Scientist: Which surface of the target, a bacterial DUF4261 domain-containing protein, does this nanobody cover?

Colleague: One face of a helix with exposed aromatic side chains, plus a neighbouring strand and loop. The structures and the effects of edits all come from computation, not measurement.

Scientist: Here is the target: PVFNWIWFGLYRTEKGISGYTYGMECFGKDELEIIDADAQPSDVRDFLSSLASYVLEYDVTLHDGETIGFSADEKHSIVRSQGVALPDRMTLKISYGIS

And the starting nanobody: QVQLVESGGGLVQAGGSLRLSCAASGRSIKYYSMGWFRQAPGKERDIVAAIAWLTGKPYYADSVKGRFTISRDNAKNTVYLQMNSLKPEDTAVYYCNAEDPVGSTDGAFQSWGQGTQVTVSS

Modelled complex:
């Protein structure tokens, strides 16, 4: 599976748990980031891993302003901006764990 | 993209049980929020149960809580609805639903099965 080439970084900040992908660009996709989530590290990792898997398995291109849904009533916004953990490129910030 | 086929409906006496299955193809359901809806004659289609794609967290309509259980088997690409303690008011066509994970603030594309009839006799 292509996912052996995707790495996931997690780090704690004063505001919460942040995470990022590394390696998505090898497949022509933006890296994904979650910033300062009020969540467990494993929840952030699982979300990033599942979204990355979906994107790569079905060759999906995510766009600024789209959403990702967990359930019928829960939508997570997508914003393309300068990377936080990866400041040398644009990444997709996914709202997650915002309280 | 994802195709859904329901099965398991039928005629059952009140107090009985049925298990509905929703077999999916074309896409893996592990990336979709899956749900069961029902529609009785002359009524609107109402949500019965749903299961979130990432967490697996279930939701149930108040009318079925404690009697129905939604579950999924990602390996078989199938969602189930176990219906216990059935009542005549549960009589309806039951539909499987999958909501695309990517959408907009206006919503996401939904895929529907053809439906399976459940009839509960008194």
């Amino acid at each position: 599976p292509v996912f052996n080439w995707i790495w996931f970084g997690l780090y704690r900040t004063e505001k919460g748990i942040s995470g990022y992908t590394y390696g998505m660009e090898c497949f022509g996709k933006d890296e994904l980031e979650i910033i300062d989530a009020d969540a467990q590290p494993s929840d952030v990792r699982d979300f990033l891993s599942s979204l990355a898997s979906y994107v790569l398995e079905y060759d999906v291109t995510l766009h600024d302003g789209e959403t990702i849904g967990f359930s019928a009533d829960e939508k997570h916004s997508i914003v393309r901006s300068q990377g936080v953990a990866l400041p040398d490129r644009m990444t997709l910030k996914i709202s997650y764990g915002i309280s | 993209q994802v195709q859904l086929v329901e099965s398991g409906g039928g005629l059952v006496q009140a107090g009985g049980s049925l298990r509905l299955s929703c077999a999916a193809s074309g896409r893996s359901i592990k990336y979709y929020s899956m749900g069961w809806f029902r529609q009785a004659p002359g009524k609107e289609r109402d949500i019965v149960a749903a299961i979130a794609w990432l967490t697996g967290k279930p939701y149930y309509a108040d009318s079925v809580k404690g009697r129905f259980t939604i579950s999924r088997d990602n390996a078989k690409n199938t969602v189930y609805l176990q219906m216990n303690s059935l009542k005549p008011e549960d009589t309806a066509v039951y539909y499987c639903n999958a909501e695309d994970p990517v959408g907009s603030t206006d919503g996401a594309f939904q895929s529907w099965g053809q439906g399976t009839q459940v009839t509960v006799s008194s």

Numbering is sequential along each chain, with no antibody scheme. The best design so far is the parent for each new one. What happens with the binder edit tryptophan 53 to phenylalanine, in CDR2?

Colleague: It scores far below the parent. Trp53 lies against target Ser50, Ile68 and Phe70, hydrogen bonds to the Gly69 backbone, and pairs its own backbone with that of Phe70. The variant has no reliable pose. Phenylalanine is smaller and lacks the indole NH, so lost bulk or lost bonding could be responsible.

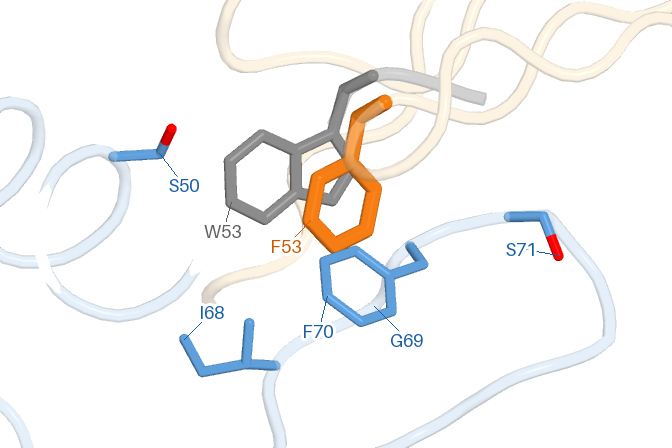
Tryptophan 53 to phenylalanine, overlaid on the parent's pose near target Ser50, Ile68, Gly69 and Phe70, with the old side chain gray, the new one orange and target residues blue. In every panel, a dashed line is a polar contact in that particular model; the text goes by what most predictions agree on, which may be fewer bonds.

Scientist: And serine 33 to threonine in CDR1, with valine 102 to isoleucine in CDR3?

Colleague: The pair is predicted to be damaging. Ser33 hydrogen bonds to the backbone of target Phe70 and Ser71, while Val102 nestles among target Tyr54, Leu62, Glu66 and Ile68. The new design cannot be placed with confidence. Each edit adds a methyl group, which may crowd a snug site, but either could be the cause.

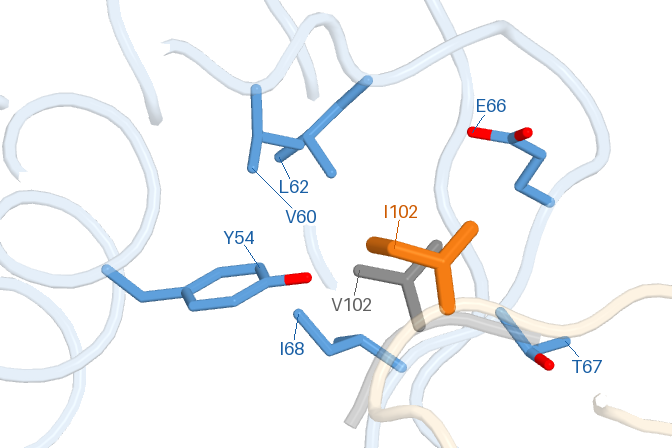
Valine 102 to isoleucine, among target Tyr54, Leu62, Glu66 and Ile68.

Scientist: What about lysine 30 to arginine in CDR1, with serine 104 to threonine and phenylalanine 109 to proline in CDR3?

Colleague: That design scores above the parent and replaces it. Lys30 grazes target Glu57, whereas Arg30 makes no lasting contact. The backbone bond from Ser104 to target Thr67 gives way to light contact with Thr67 and Lys75, and binder Ser33 loses its bond to target Ser71. Position 109 stays clear of the target. These contacts do not explain the gain, though proline might stiffen the loop.

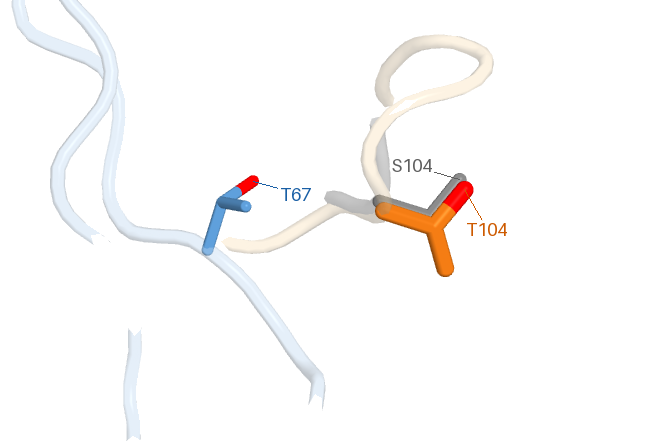
Serine 104 to threonine, beside target Thr67.

Scientist: How does alanine 108 to serine, in CDR3, fare?

Colleague: It is predicted to be tolerated, scoring about level, so the parent stays. Ala108 has no regular partner, while serine hydrogen bonds to target Lys75. A bond to a flexible lysine may do little more than replace bonds to water.

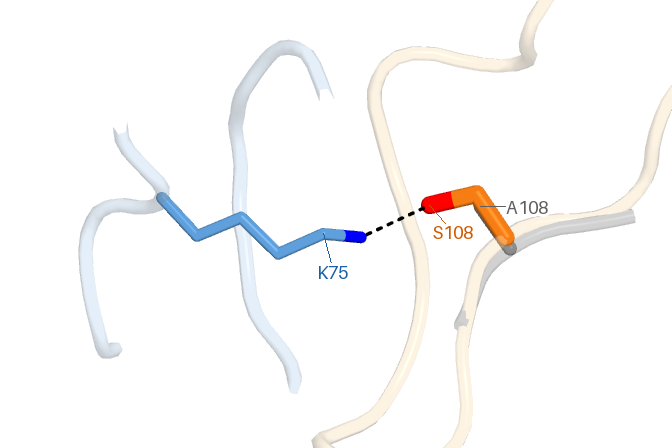
Alanine 108 to serine, beside target Lys75.

Scientist: Suppose alanine 108 to serine comes with isoleucine 29 to valine in CDR1 and threonine 105 to glutamate in CDR3?

Colleague: The design scores about the same as the parent and is not kept. Ser108 again bonds to target Lys75, and neither residue at 29 engages the target. Thr105 brushes target Thr67 and Lys75, while Glu105 brushes only Thr67.

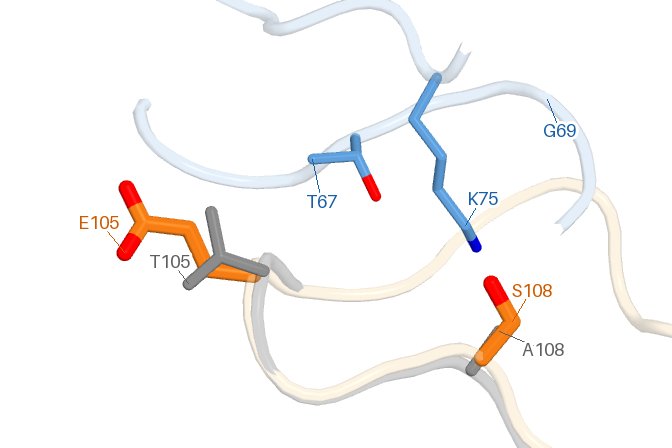
Alanine 108 to serine and threonine 105 to glutamate, near target Thr67, Gly69 and Lys75.

Scientist: And isoleucine 29 to valine and alanine 108 to serine, with leucine 54 to asparagine in CDR2?

Colleague: These edits are predicted to be tolerated, with no gain to carry forward. Asn54 rests against target Phe47 as leucine does, and binder Trp53 now reaches that ring too. Val29 and Ser108 make no sustained contact. Position 54 apparently need not be hydrophobic.

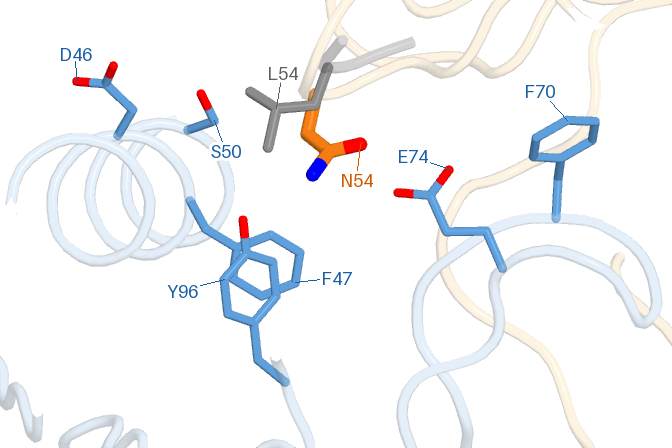
Leucine 54 to asparagine, near target Asp46, Phe47, Ser50 and Phe70.

Scientist: What does threonine 105 to glutamate do alone?

Colleague: It is predicted to be advantageous and gives the new parent. Both side chains only skim target Thr67 and Lys75, so the contacts offer little explanation. A negative charge near the lysine could help, although no salt bridge appears.

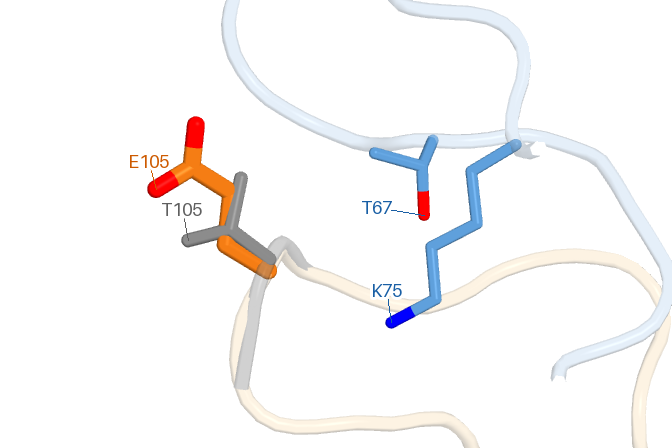
Threonine 105 to glutamate, near target Thr67 and Lys75.

Scientist: How about leucine 54 to aspartate, with isoleucine 29 to valine and alanine 108 to serine?

Colleague: That scores far below the parent. Leu54 leans on target Phe47, and the variant finds no dependable pose. The other two edits are tolerated alongside asparagine in the earlier parent, so suspicion falls on aspartate. Its charge may be costly beside an aromatic ring and target Asp46.

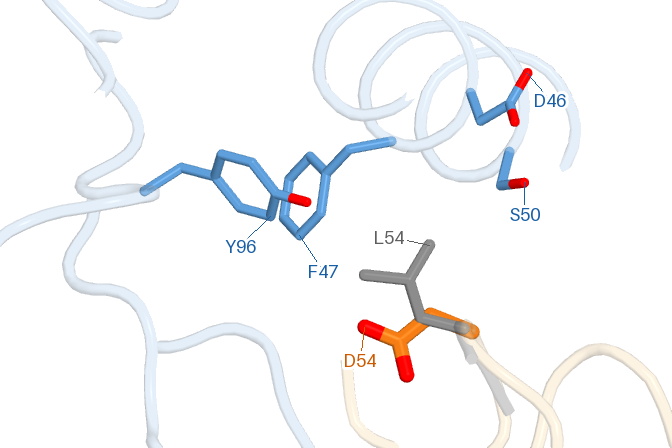
Leucine 54 to aspartate, overlaid on the parent's pose near target Asp46, Phe47 and Ser50.

Scientist: And leucine 54 to threonine, with proline 101 to glycine in CDR3?

Colleague: Together they are predicted to be severely damaging. In the parent, Leu54 meets target Phe47, and Pro101 sits against target Tyr54 while its backbone bonds to that of Gly69. The variant's placement is uncertain. Glycine removes the ring and frees the backbone, which could loosen CDR3, but threonine may contribute too.

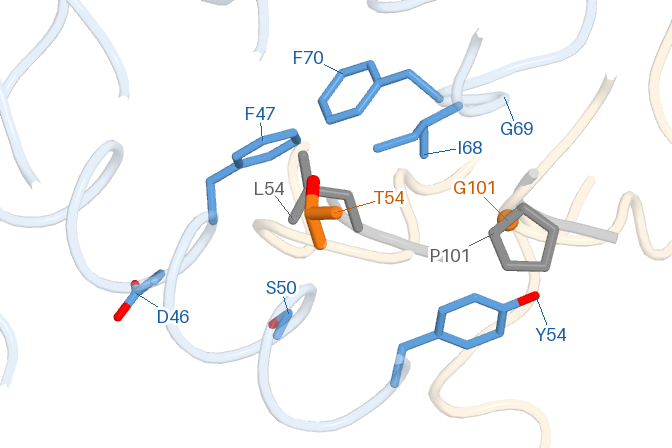
Leucine 54 to threonine and proline 101 to glycine, near target Phe47, Tyr54 and Gly69.

Scientist: What comes of glutamate 99 to aspartate, in CDR3?

Colleague: It scores far below the parent. Glu99 lies against target Ser71 and hydrogen bonds to both its side chain and its backbone. Asp99 hardly reaches that serine, and a new backbone bond from binder Thr104 to target Thr67 does not compensate. The charge is unchanged, so reach seems to be what matters.

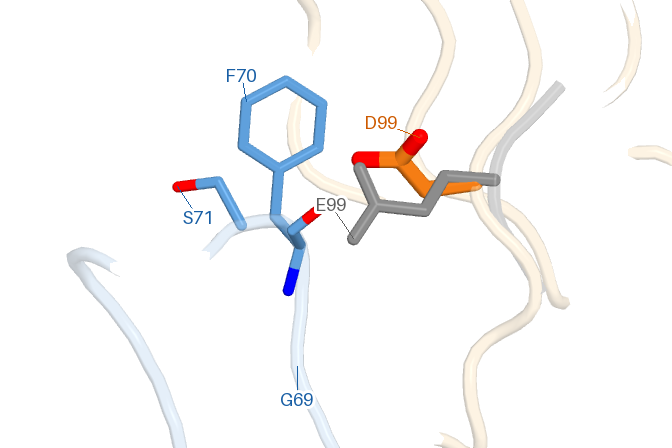
Glutamate 99 to aspartate, near target Gly69, Phe70 and Ser71.

Scientist: What if the edits are isoleucine 29 to valine and leucine 54 to asparagine?

Colleague: This design scores above the parent, and both edits carry forward. Position 29 remains out of contact. Asn54 touches target Phe47 more lightly than leucine, while binder Trp53 gains contact with target Leu51. The tryptophan may settle better against the helix, though neither edit can take sole credit. The earlier design with this pair has Ser108 and lacks Glu105, so context seems to matter.

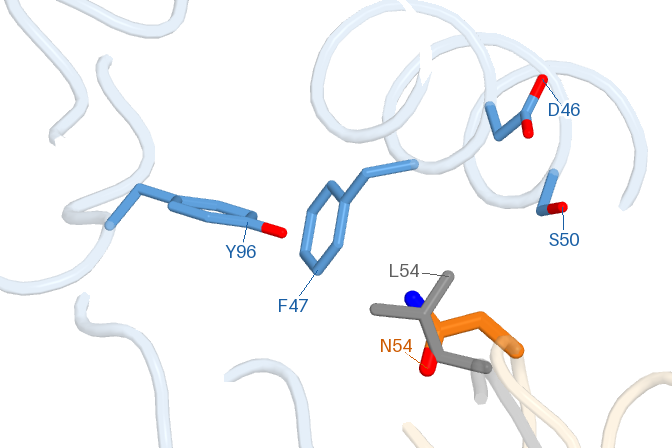
Leucine 54 to asparagine, near target Asp46, Phe47 and Ser50.

Scientist: How about tyrosine 31 to phenylalanine in CDR1, with valine 102 to phenylalanine and glycine 103 to threonine in CDR3?

Colleague: The combination is predicted to be highly damaging. Tyr31 lies along target Ser53, Tyr54, Glu57 and Tyr58, hydrogen bonding to Glu57. Val102 fills its hollow, and the Gly103 backbone bonds to target Thr67. No trustworthy pose emerges for the variant. A lost hydroxyl, a bulky ring and a branched residue replacing glycine could each hurt.

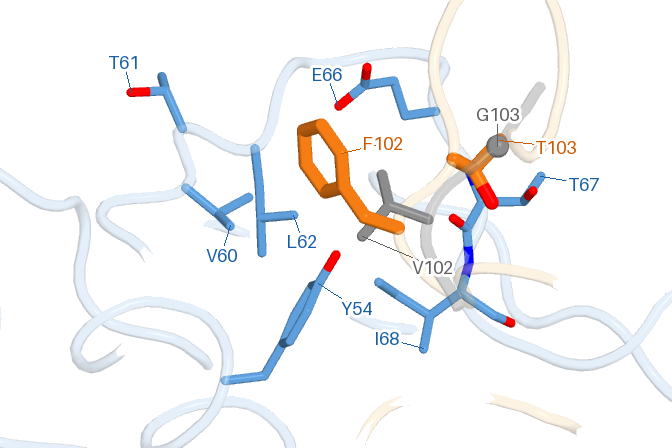
Valine 102 to phenylalanine and glycine 103 to threonine, overlaid on the parent's pose near target Tyr54, Leu62, Thr67 and Ile68.

Scientist: And valine 102 to arginine on its own?

Colleague: It scores far below the parent. Arginine keeps contact with target Leu62 and Glu66 and adds Val60, but gives up Tyr54 and Ile68. Binder Trp53 gains a bond to the target Gly69 backbone but leaves Phe47, and binder Thr104 loses its backbone bond to target Lys75. A long, charged side chain seems a poor fit for this largely hydrophobic hollow, even with Glu66 nearby.

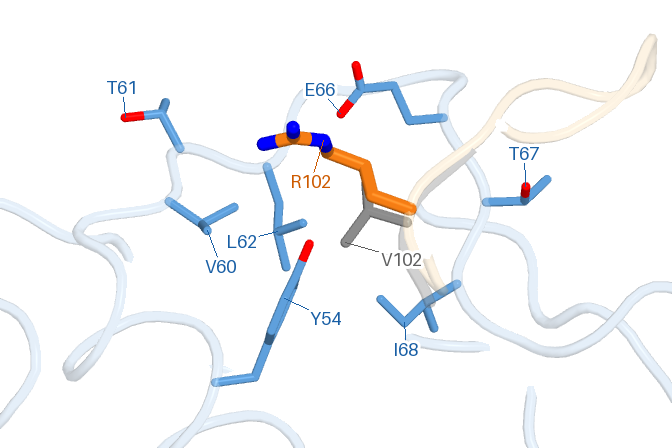
Valine 102 to arginine, among target Tyr54, Val60, Leu62, Glu66 and Ile68.

Scientist: What about asparagine 54 to arginine, with alanine 108 to serine?

Colleague: The predicted effect is strongly damaging. Asn54 just grazes target Phe47, as Ala108 does target Lys75, yet the variant has no settled pose. Since Ser108 is tolerated in an earlier parent, arginine is the likelier cause. With the aspartate result, this suggests that position 54 suits neither charge.

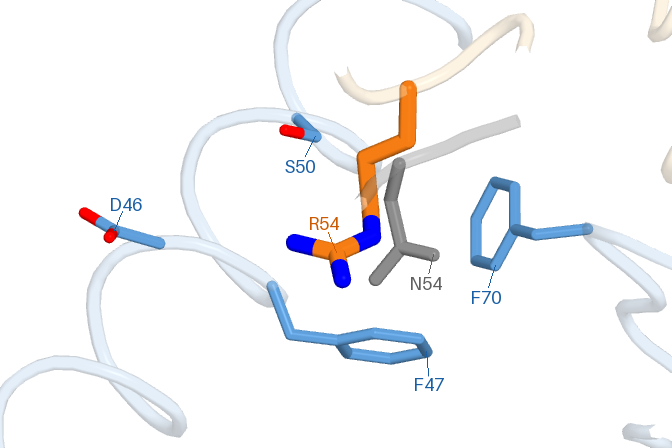
Asparagine 54 to arginine, near target Asp46, Phe47, Ser50 and Phe70.

Scientist: And tryptophan 53 to asparagine, with glutamate 105 to asparagine?

Colleague: That design scores far below the parent. Trp53 spans target Phe47, Ser50, Leu51, Ile68 and Gly69, while Glu105 only brushes target Thr67. The variant cannot be positioned reliably. Asparagine could hardly cover the tryptophan's patch, which fits the phenylalanine result, though the lost charge at 105 may also count.

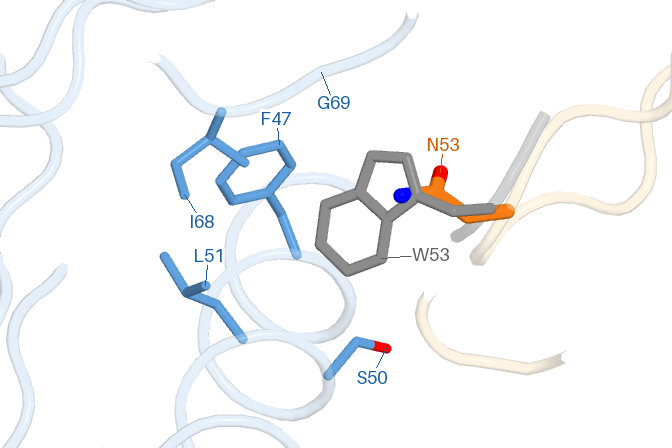
Tryptophan 53 to asparagine, overlaid on the parent's pose near target Phe47, Ser50, Leu51 and Ile68.

Scientist: What happens with valine 102 to phenylalanine and threonine 104 to tyrosine?

Colleague: They are predicted to be very damaging. The parent has Val102 tucked between target Tyr54, Leu62, Glu66 and Ile68, and the Thr104 backbone bonded to target Lys75. The variant's pose is unresolved. Either ring might crowd the interface, but every design with a larger residue at 102 scores below its parent.

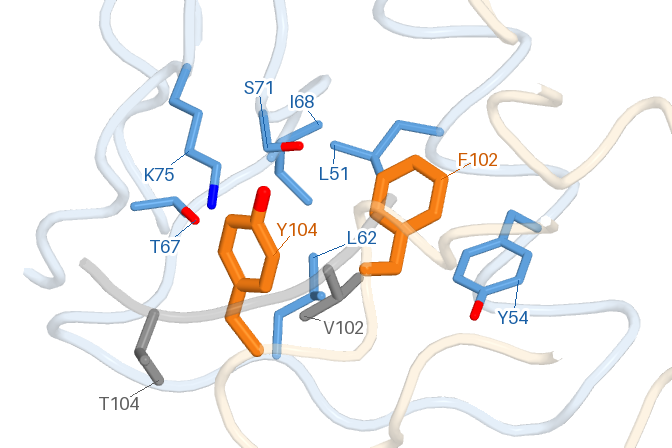
Valine 102 to phenylalanine and threonine 104 to tyrosine, overlaid on the parent's pose near target Tyr54, Leu62, Thr67 and Lys75.

Scientist: Which design is best overall?

Colleague: The one that carries Val29, Arg30, Asn54, Thr104, Glu105 and Pro109. It scores far above the start, with a moderately confident predicted interface. Its sequence is: QVQLVESGGGLVQAGGSLRLSCAASGRSVRYYSMGWFRQAPGKERDIVAAIAWNTGKPYYADSVKGRFTISRDNAKNTVYLQMNSLKPEDTAVYYCNAEDPVGTEDGAPQSWGQGTQVTVSS

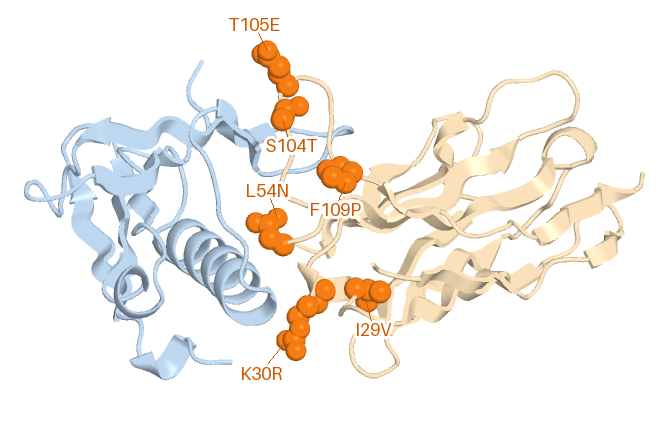
The final complex, with the target pale blue, the binder pale orange and side chains that differ from the start as orange spheres.

Scientist: So what does this target want from a binder?

Colleague: The predictions favor a large indole at binder position 53, between the target's helix and strand, a compact valine at 102 beside target Tyr54, Leu62 and Ile68, and a glutamate at 99 long enough to bond to target Ser71. They also favor keeping Pro101 and Gly103, whose backbones pair with target Gly69 and Thr67, and Tyr31 along the helix, although these are only edited in combinations.

Around that core, binder Arg27 and Ser28 meet target Tyr58, and Asp100 bonds to target Tyr54. Binder Ser33, Ala50, Ala52 and Tyr59 surround target Phe70, with Tyr59 also bonding to target Asp73.

The predicted gains come from edits at the margins, such as glutamate at 105 near target Lys75. The changes to avoid are a smaller side chain at 53 or 99, a larger one at 102, and probably any charge at 54.